Fitting a minibinder to a Brevibacillus repair endonuclease

A glutamate interrupts a run of hydrophobic and aromatic residues on one helix of our target, a nucleotide excision repair endonuclease from Brevibacillus. That helix and the loop after it form the site for a 71-residue, three-helix minibinder.

Target sequence: MINITVPDYQEIIIYRDIKSLRVIPRHRGGIYALFDKHDQLLWGGKSGNLRRRVRSHTTGKNKDTMAWHKEVSQIQIIYVEDAVDRAIYEAYMIGRSNPRPRYNVDLNLE

Starting binder: MSEEFLERMKERFKKLAGNKEFAEVIEKAIELYEEKIESLNPSSPEEKEYAEKARELLKIMKEIIEEIKSQ

Folding the sequences together gives this model.
């Protein structure tokens, strides 16, 4: 579970069927976290286009995640349209994680 | 990174910095970002640009945290 509370509370959206990423709206930005089937945090990041970014990390097409992408079984998202807030919320999510993300973080700047 | 983006980030962090726990949490995230950046072996122009921009963001975050801590 994403473990952050910041000003302007936002809902955490959980997707457990990673084969159906079409449910993530196109052109929405936010922060995201990837978990394995044991609810262990694998990876965290942010994007101005969550659907595209999450898909790249779950289909083996991104060099950062291709070695372990098949371990992903759950995706959690907070939609955050403001790019500055995304950067702050991502850092806060990552810094509060315990244990830390197993495969570290996305360095996406959008 | 636009000057407007940087000023907005500074203002946003400043509003949150009255919470010491927030600053400590961000410092922990910075350690993970540094570790990730140091593990990169960028080879393509796209990868090198990405790494450079990630370093820029990290530098900005560090500067903001240092400024907040100095009060």
């Amino acid at each position: 579970m994403i473990n952050i509370t910041v000003p302007d509370y936002q809902e955490i959206i959980i997707y457990r069927d990673i084969k159906s990423l079409r449910v993530i709206p196109r052109h929405r930005g936010g922060i995201y976290a990837l978990f394995d089937k044991h609810d262990q945090l694998l990876w965290g990041g942010k994007s101005g286009n969550l659907r595209r970014r999450v898909r790249s990390h779950t289909t083996g097409k991104n060099k950062d995640t291709m070695a372990w992408h098949k371990e992903v079984s759950q995706i959690q998202i907070i939609y955050v349209e403001d790019a500055v807030d995304r950067a702050i919320y991502e850092a806060y999510m990552i810094g509060r994680s315990n244990p830390r993300p197993r495969y570290n973080v996305d360095l996406n700047l959008e | 990174m636009s000057e407007e983006f940087l000023e907005r980030m500074k203002e946003r962090f400043k509003k949150l910095a009255g919470n010491k726990e927030f600053a400590e949490v961000i410092e922990k995230a910075i350690e993970l970002y540094e570790e990730k950046i140091e593990s990169l072996n960028p080879s393509s122009p796209e990868e090198k640009e990405y790494a450079e921009k990630a370093r820029e963001l990290l530098k900005i975050m560090k500067e903001i945290i240092e400024e907040i801590k100095s009060q």

All structures and outcomes here come from computational prediction, and none is measured. Each mutant is built on and compared with the baseline, the best design so far.

The first mutant combines V25A, Y33Q and Y50F, and ranks far lower. Originally, binder V25 rests against target Y92, G95 and R96, while the two binder tyrosines hydrogen-bond to target E90 and the backbone of A91 and N108. The mutant cannot be placed reliably on the target, so its contacts offer no explanation.

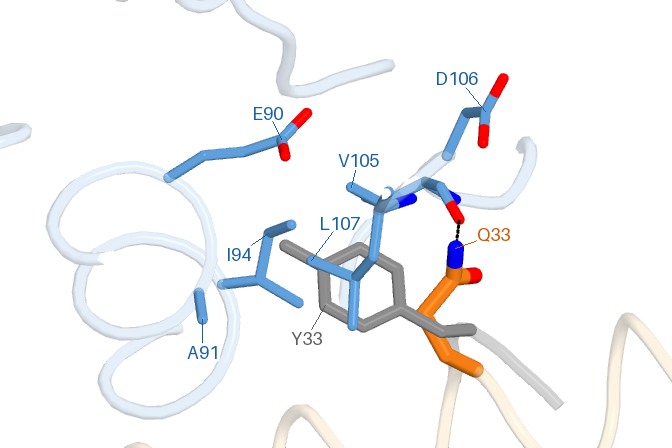
Y33Q near target E90, A91 and V105, with the old side chain gray, the new one orange and target residues blue. Each close-up shows one of several predicted models, with close polar atoms joined by dashes; the text counts only contacts that most of the models share.

M9Q with V25I gives a much poorer predicted binder. Binder M9 originally grazes target V84, A87 and I88, and no dependable arrangement emerges for the mutant. Glutamine may be too polar for that patch, or isoleucine too bulky beside target Y92.

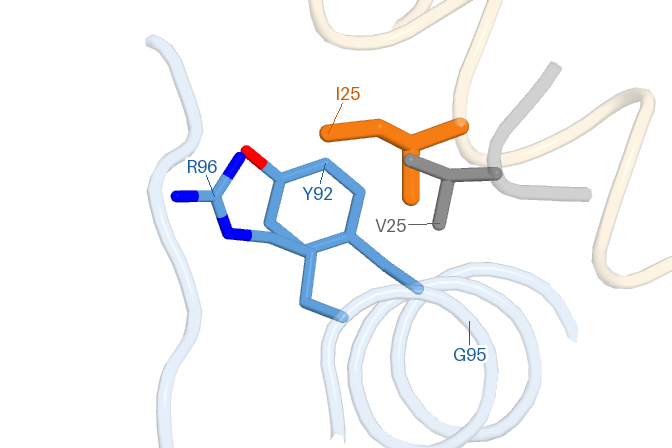
V25I beside target Y92, G95 and R96.

Pairing R12S with K36L is computed to be strongly unfavorable. The original arginine forms a salt bridge with target D85, and the lysine with target D64. Losing those charges is a plausible cause, though the mutant's placement is too uncertain to tell.

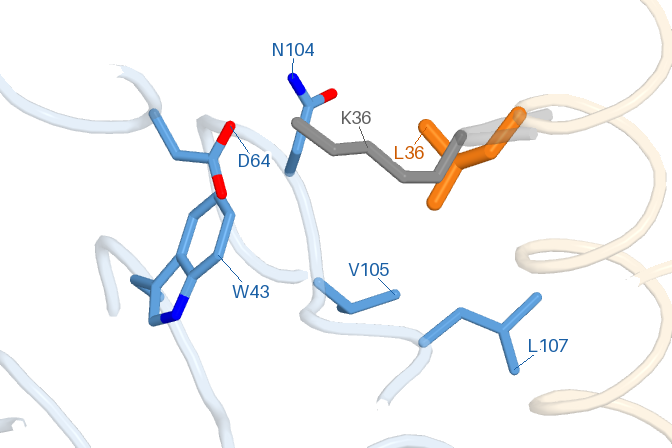
K36L near target D64, N104 and V105.

Next come F13L, L32I and Y33L, which together rank higher and become the baseline. Binder position 13 still meets target I88, and position 32 still meets target I94 and R100. Leucine 33 gives up tyrosine's hydrogen bonds and lies against target I94 and V105, suggesting that hydrophobic packing can suffice here. No single replacement can take the credit.

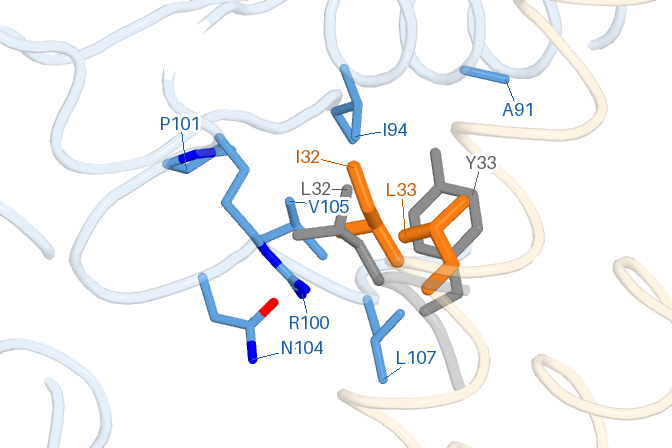
Y33L and L32I near target I94, R100 and V105.

With I26V, A29G and L33F, the design is a better predicted binder, and all three carry forward. The smaller residues at binder positions 26 and 29 ease away from target A91, while phenylalanine reaches target E90 as well as I94 and V105. Binder K36 and Y50 gain hydrogen bonds to the target loop. Trimming the helix may let the ring settle in.

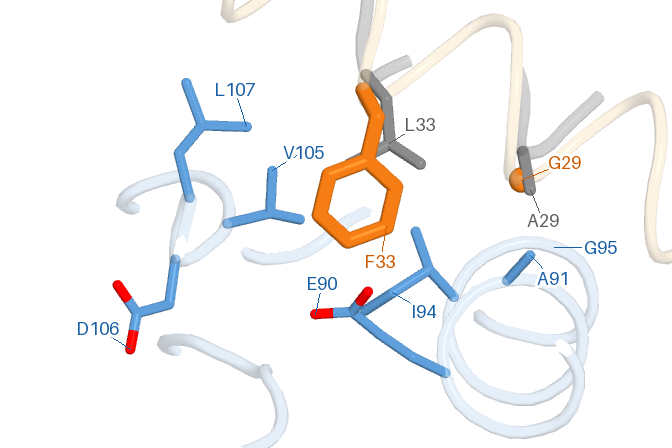
L33F and A29G near target E90, A91, I94 and V105.

The mutant carrying L13W and L57F ranks lower. Tryptophan keeps the contact with target I88 and phenylalanine reaches target L109, but binder M9 leaves I88 and binder Y50 loses hydrogen bonds to the target loop. The larger rings may displace their neighbors.

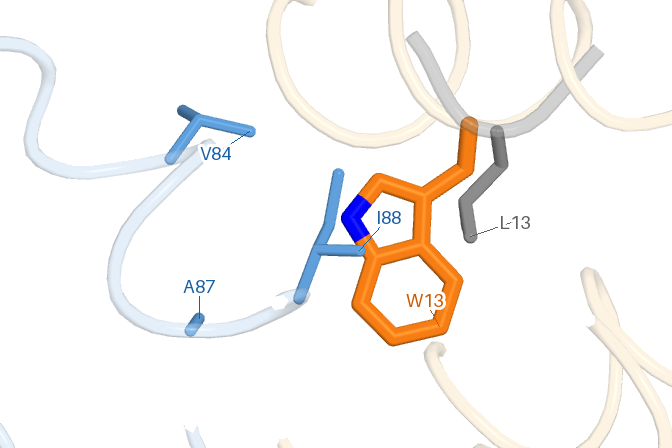
L13W beside target V84, A87 and I88.

Together, I30W, F33H and K36Q make a far poorer predicted binder. Tryptophan lies against target A87 and A91, and glutamine hydrogen-bonds to the target backbone at N104 instead of V105. Histidine, however, only brushes target D106, abandoning phenylalanine's contacts with E90, I94 and V105. That loss may outweigh the additions.

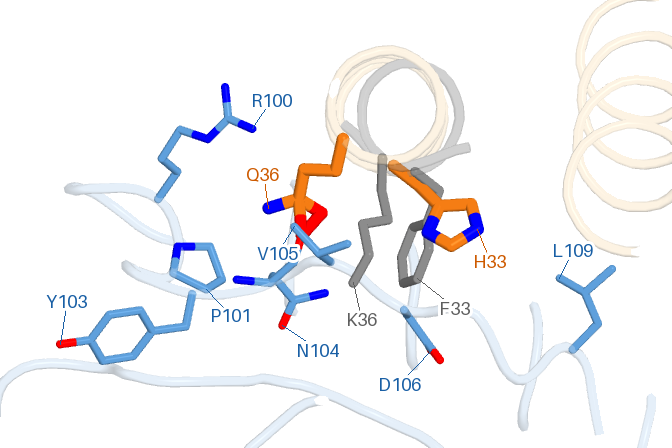
K36Q and F33H near target N104, V105 and D106.

R8K plus M61E is computed to be unfavorable. Lysine preserves the salt bridge to target D82, whereas glutamate hardly reaches target A87 and I88, which methionine covered. A charge beside that hydrophobic patch seems the likelier problem.

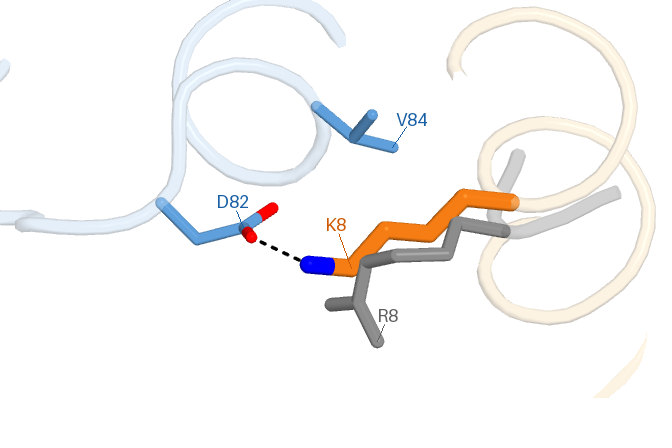
R8K beside target D82 and V84.

V25A and Y50F, now as a pair, rank higher and join the baseline. Alanine keeps contact with target Y92 while releasing G95 and R96. Phenylalanine trades tyrosine's hydrogen bonds for a hydrophobic seat against target L107 and L109. Both replacements appear in the first mutant, which casts suspicion on Y33Q there, although the surrounding binder has since changed.

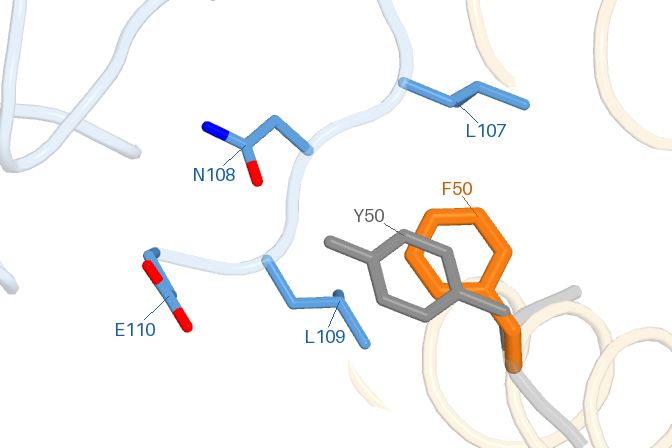
Y50F beside target L107, N108 and L109.

Combining M9V, E21A and M61L sends the design far lower in rank. Valine retains target V84 but loses I88, and leucine at binder position 61 loses I88 too. Binder position 21 has no lasting target contact either way. The long, flexible methionines may cover I88 in a way that shorter, branched side chains cannot.

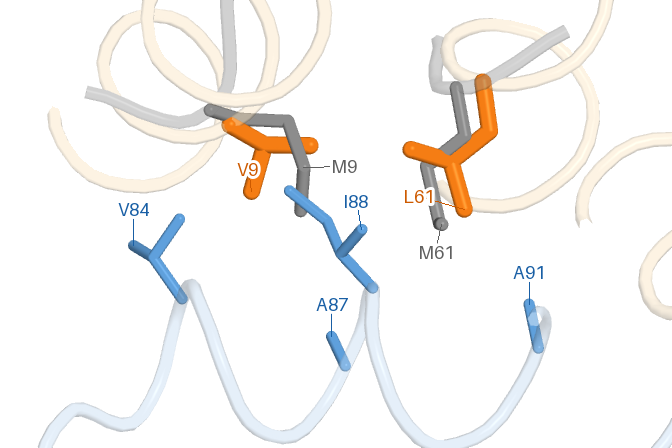
M9V and M61L near target V84, A87 and I88.

K28E with K36Y is computed to be highly unfavorable. Binder position 28 touches target G95 with either charge. Tyrosine stays against target N104 and V105 but lacks lysine's contact with L107 and its hydrogen bond to the V105 backbone. Binder L40 and F50 also lose contacts, suggesting a wider disturbance along the target loop.

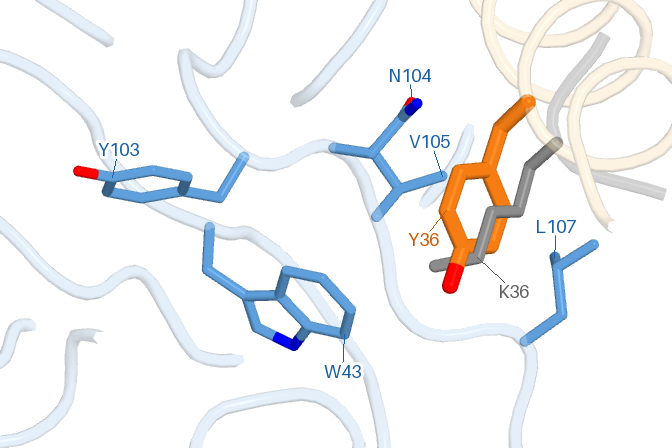
K36Y near target N104, V105 and L107.

Introducing I32Y and I37L yields a poorer predicted binder. Tyrosine reaches target P101 and N104 at the expense of V105, and leucine loses isoleucine's contact with target L107. Binder F33 and K36 also lose contacts with V105 or L107, so the new reach may cost a closer fit.

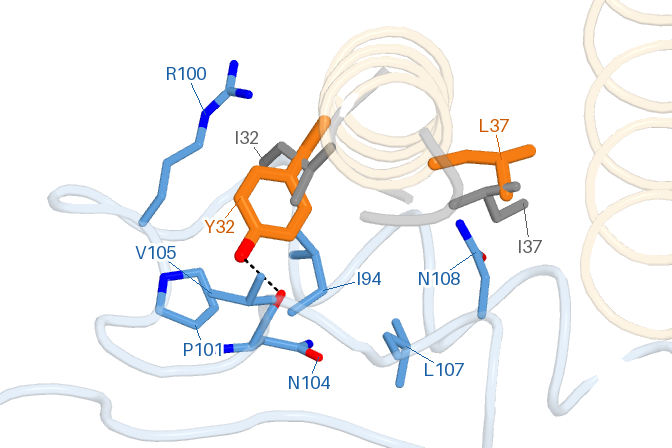
I32Y and I37L near target I94, P101, V105 and L107.

The I30V and A54R mutant ranks below the baseline. Binder position 30 only skims target A91 before and after. Where alanine grazed target L109, arginine forms a salt bridge with target E90 but also approaches the positive target K46. Repulsion, or binder F33 and I37 leaving target L107, could cancel the gain.

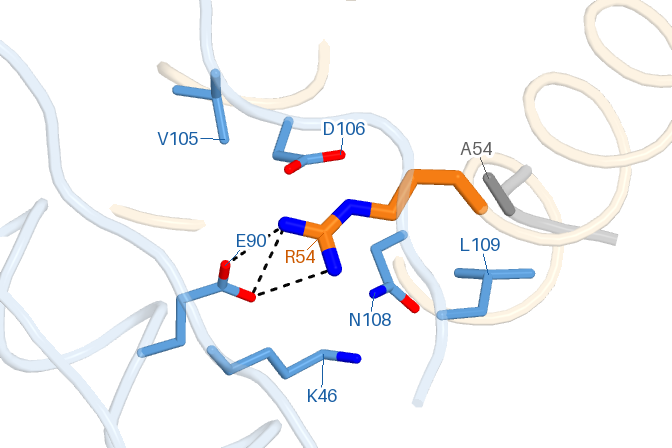
A54R near target K46, E90 and L109.

K36A, E47A and F50Y are unfavorable in the calculation. Alanine 36 touches only target V105, without lysine's backbone hydrogen bond, and tyrosine keeps target L109 but loses L107. Binder position 47 has no stable partner in either form, so thinner contact with the target loop is the likelier cause.

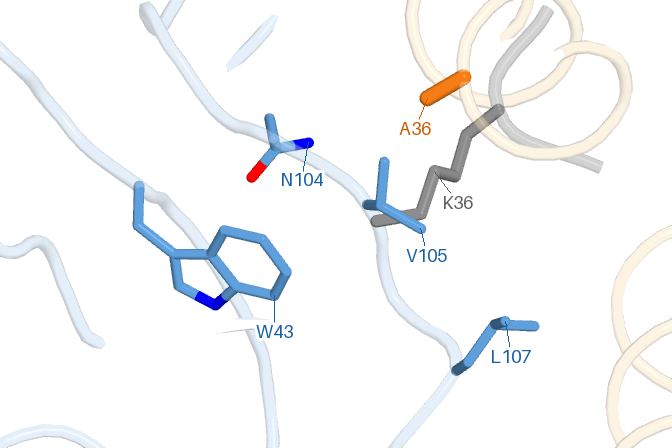
K36A near target N104, V105 and L107.

A mutant with F33M, E52S and A54V is a poorer predicted binder. Methionine picks up target A91 but loses the ring's contacts with I94 and L107, and binder K36 loses its backbone hydrogen bond. Valine's added packing against target L107 and L109 apparently does not compensate. Binder position 52 stays off the interface.

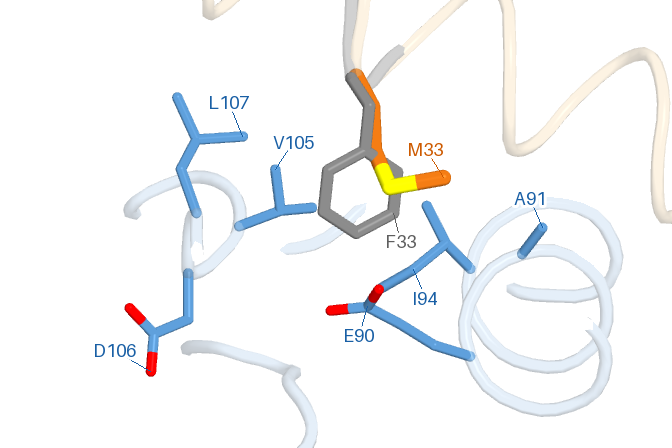
F33M near target E90, A91, I94 and L107.

R8M, F22I and I30Y together rank much lower. Methionine cannot keep arginine's salt bridge to target D82. Isoleucine touches only target Y92, where phenylalanine also spanned P7, I88 and Y89. Either loss could outweigh the new tyrosine's firmer contact with target A91.

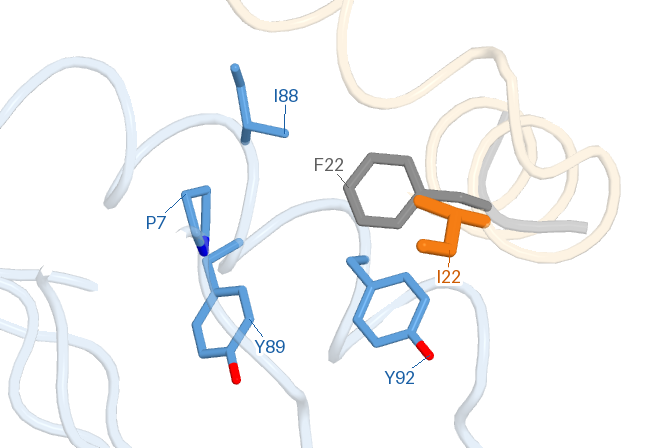
F22I among target P7, I88, Y89 and Y92.

R8L alongside K36V makes a much poorer predicted binder. Leucine loses the salt bridge to target D82 and scarcely meets V84. Valine keeps lysine's packing partners but not its hydrogen bond to the target V105 backbone. Hydrophobic contact alone seems insufficient at one or both positions.

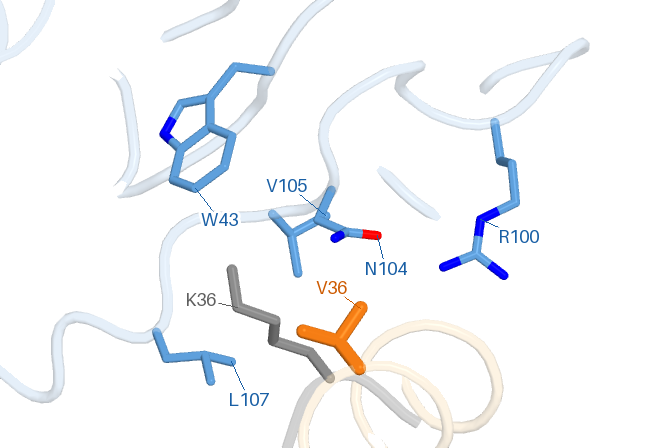
K36V near target N104, V105 and L107.

The combination of F5Y, F33Y and K36D is computed to be unfavorable. Tyrosine 33 gains a hydrogen bond to target E90, and aspartate forms a salt bridge with target R100 while keeping the backbone hydrogen bond. Yet binder position 5 loses target A83, and position 33 loses target I94. The polar gains may not repay the lost packing.

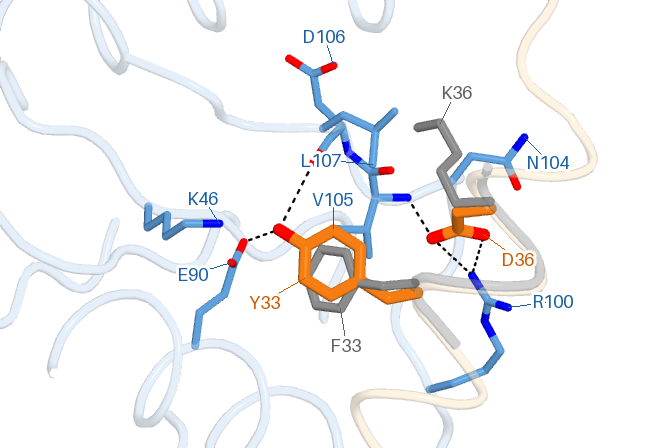
F33Y and K36D near target E90, R100 and V105.

The best design is therefore the baseline established by V25A and Y50F. It carries F13L, V25A, I26V, A29G, L32I, Y33F and Y50F, ranks far higher than the start, and has a confidently predicted interface.

Final binder: MSEEFLERMKERLKKLAGNKEFAEAVEKGIEIFEEKIESLNPSSPEEKEFAEKARELLKIMKEIIEEIKSQ

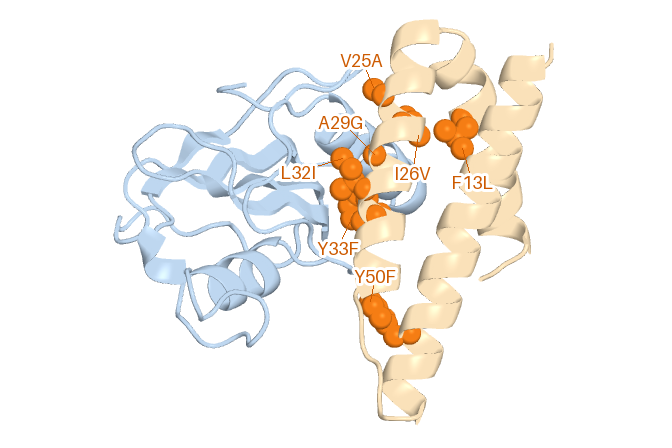
The final complex, with the target pale blue, the binder pale orange and side chains that differ from the start as orange spheres.

Along the target helix, the predictions favor hydrophobic cover: binder M9, L13 and M61 around target I88, an aromatic F22 reaching target Y89 and Y92, and small residues at binder positions 25, 26 and 29. At position 33 they favor phenylalanine, which spans target E90, I94, V105 and L107 without hydrogen-bonding to the glutamate. Binder I32, I37 and F50 extend that cover along the target loop.

Around this core, the favored design keeps binder R8 and R12 against target D82 and D85, binder E35 against target R100, and binder K36 packed along the loop and bonded to its backbone. Because the replacements come in groups, these individual preferences remain inferences. The predictions discourage stripping those positive charges, putting polar residues against target I88, and adding bulk or polar bonds at the expense of existing packing.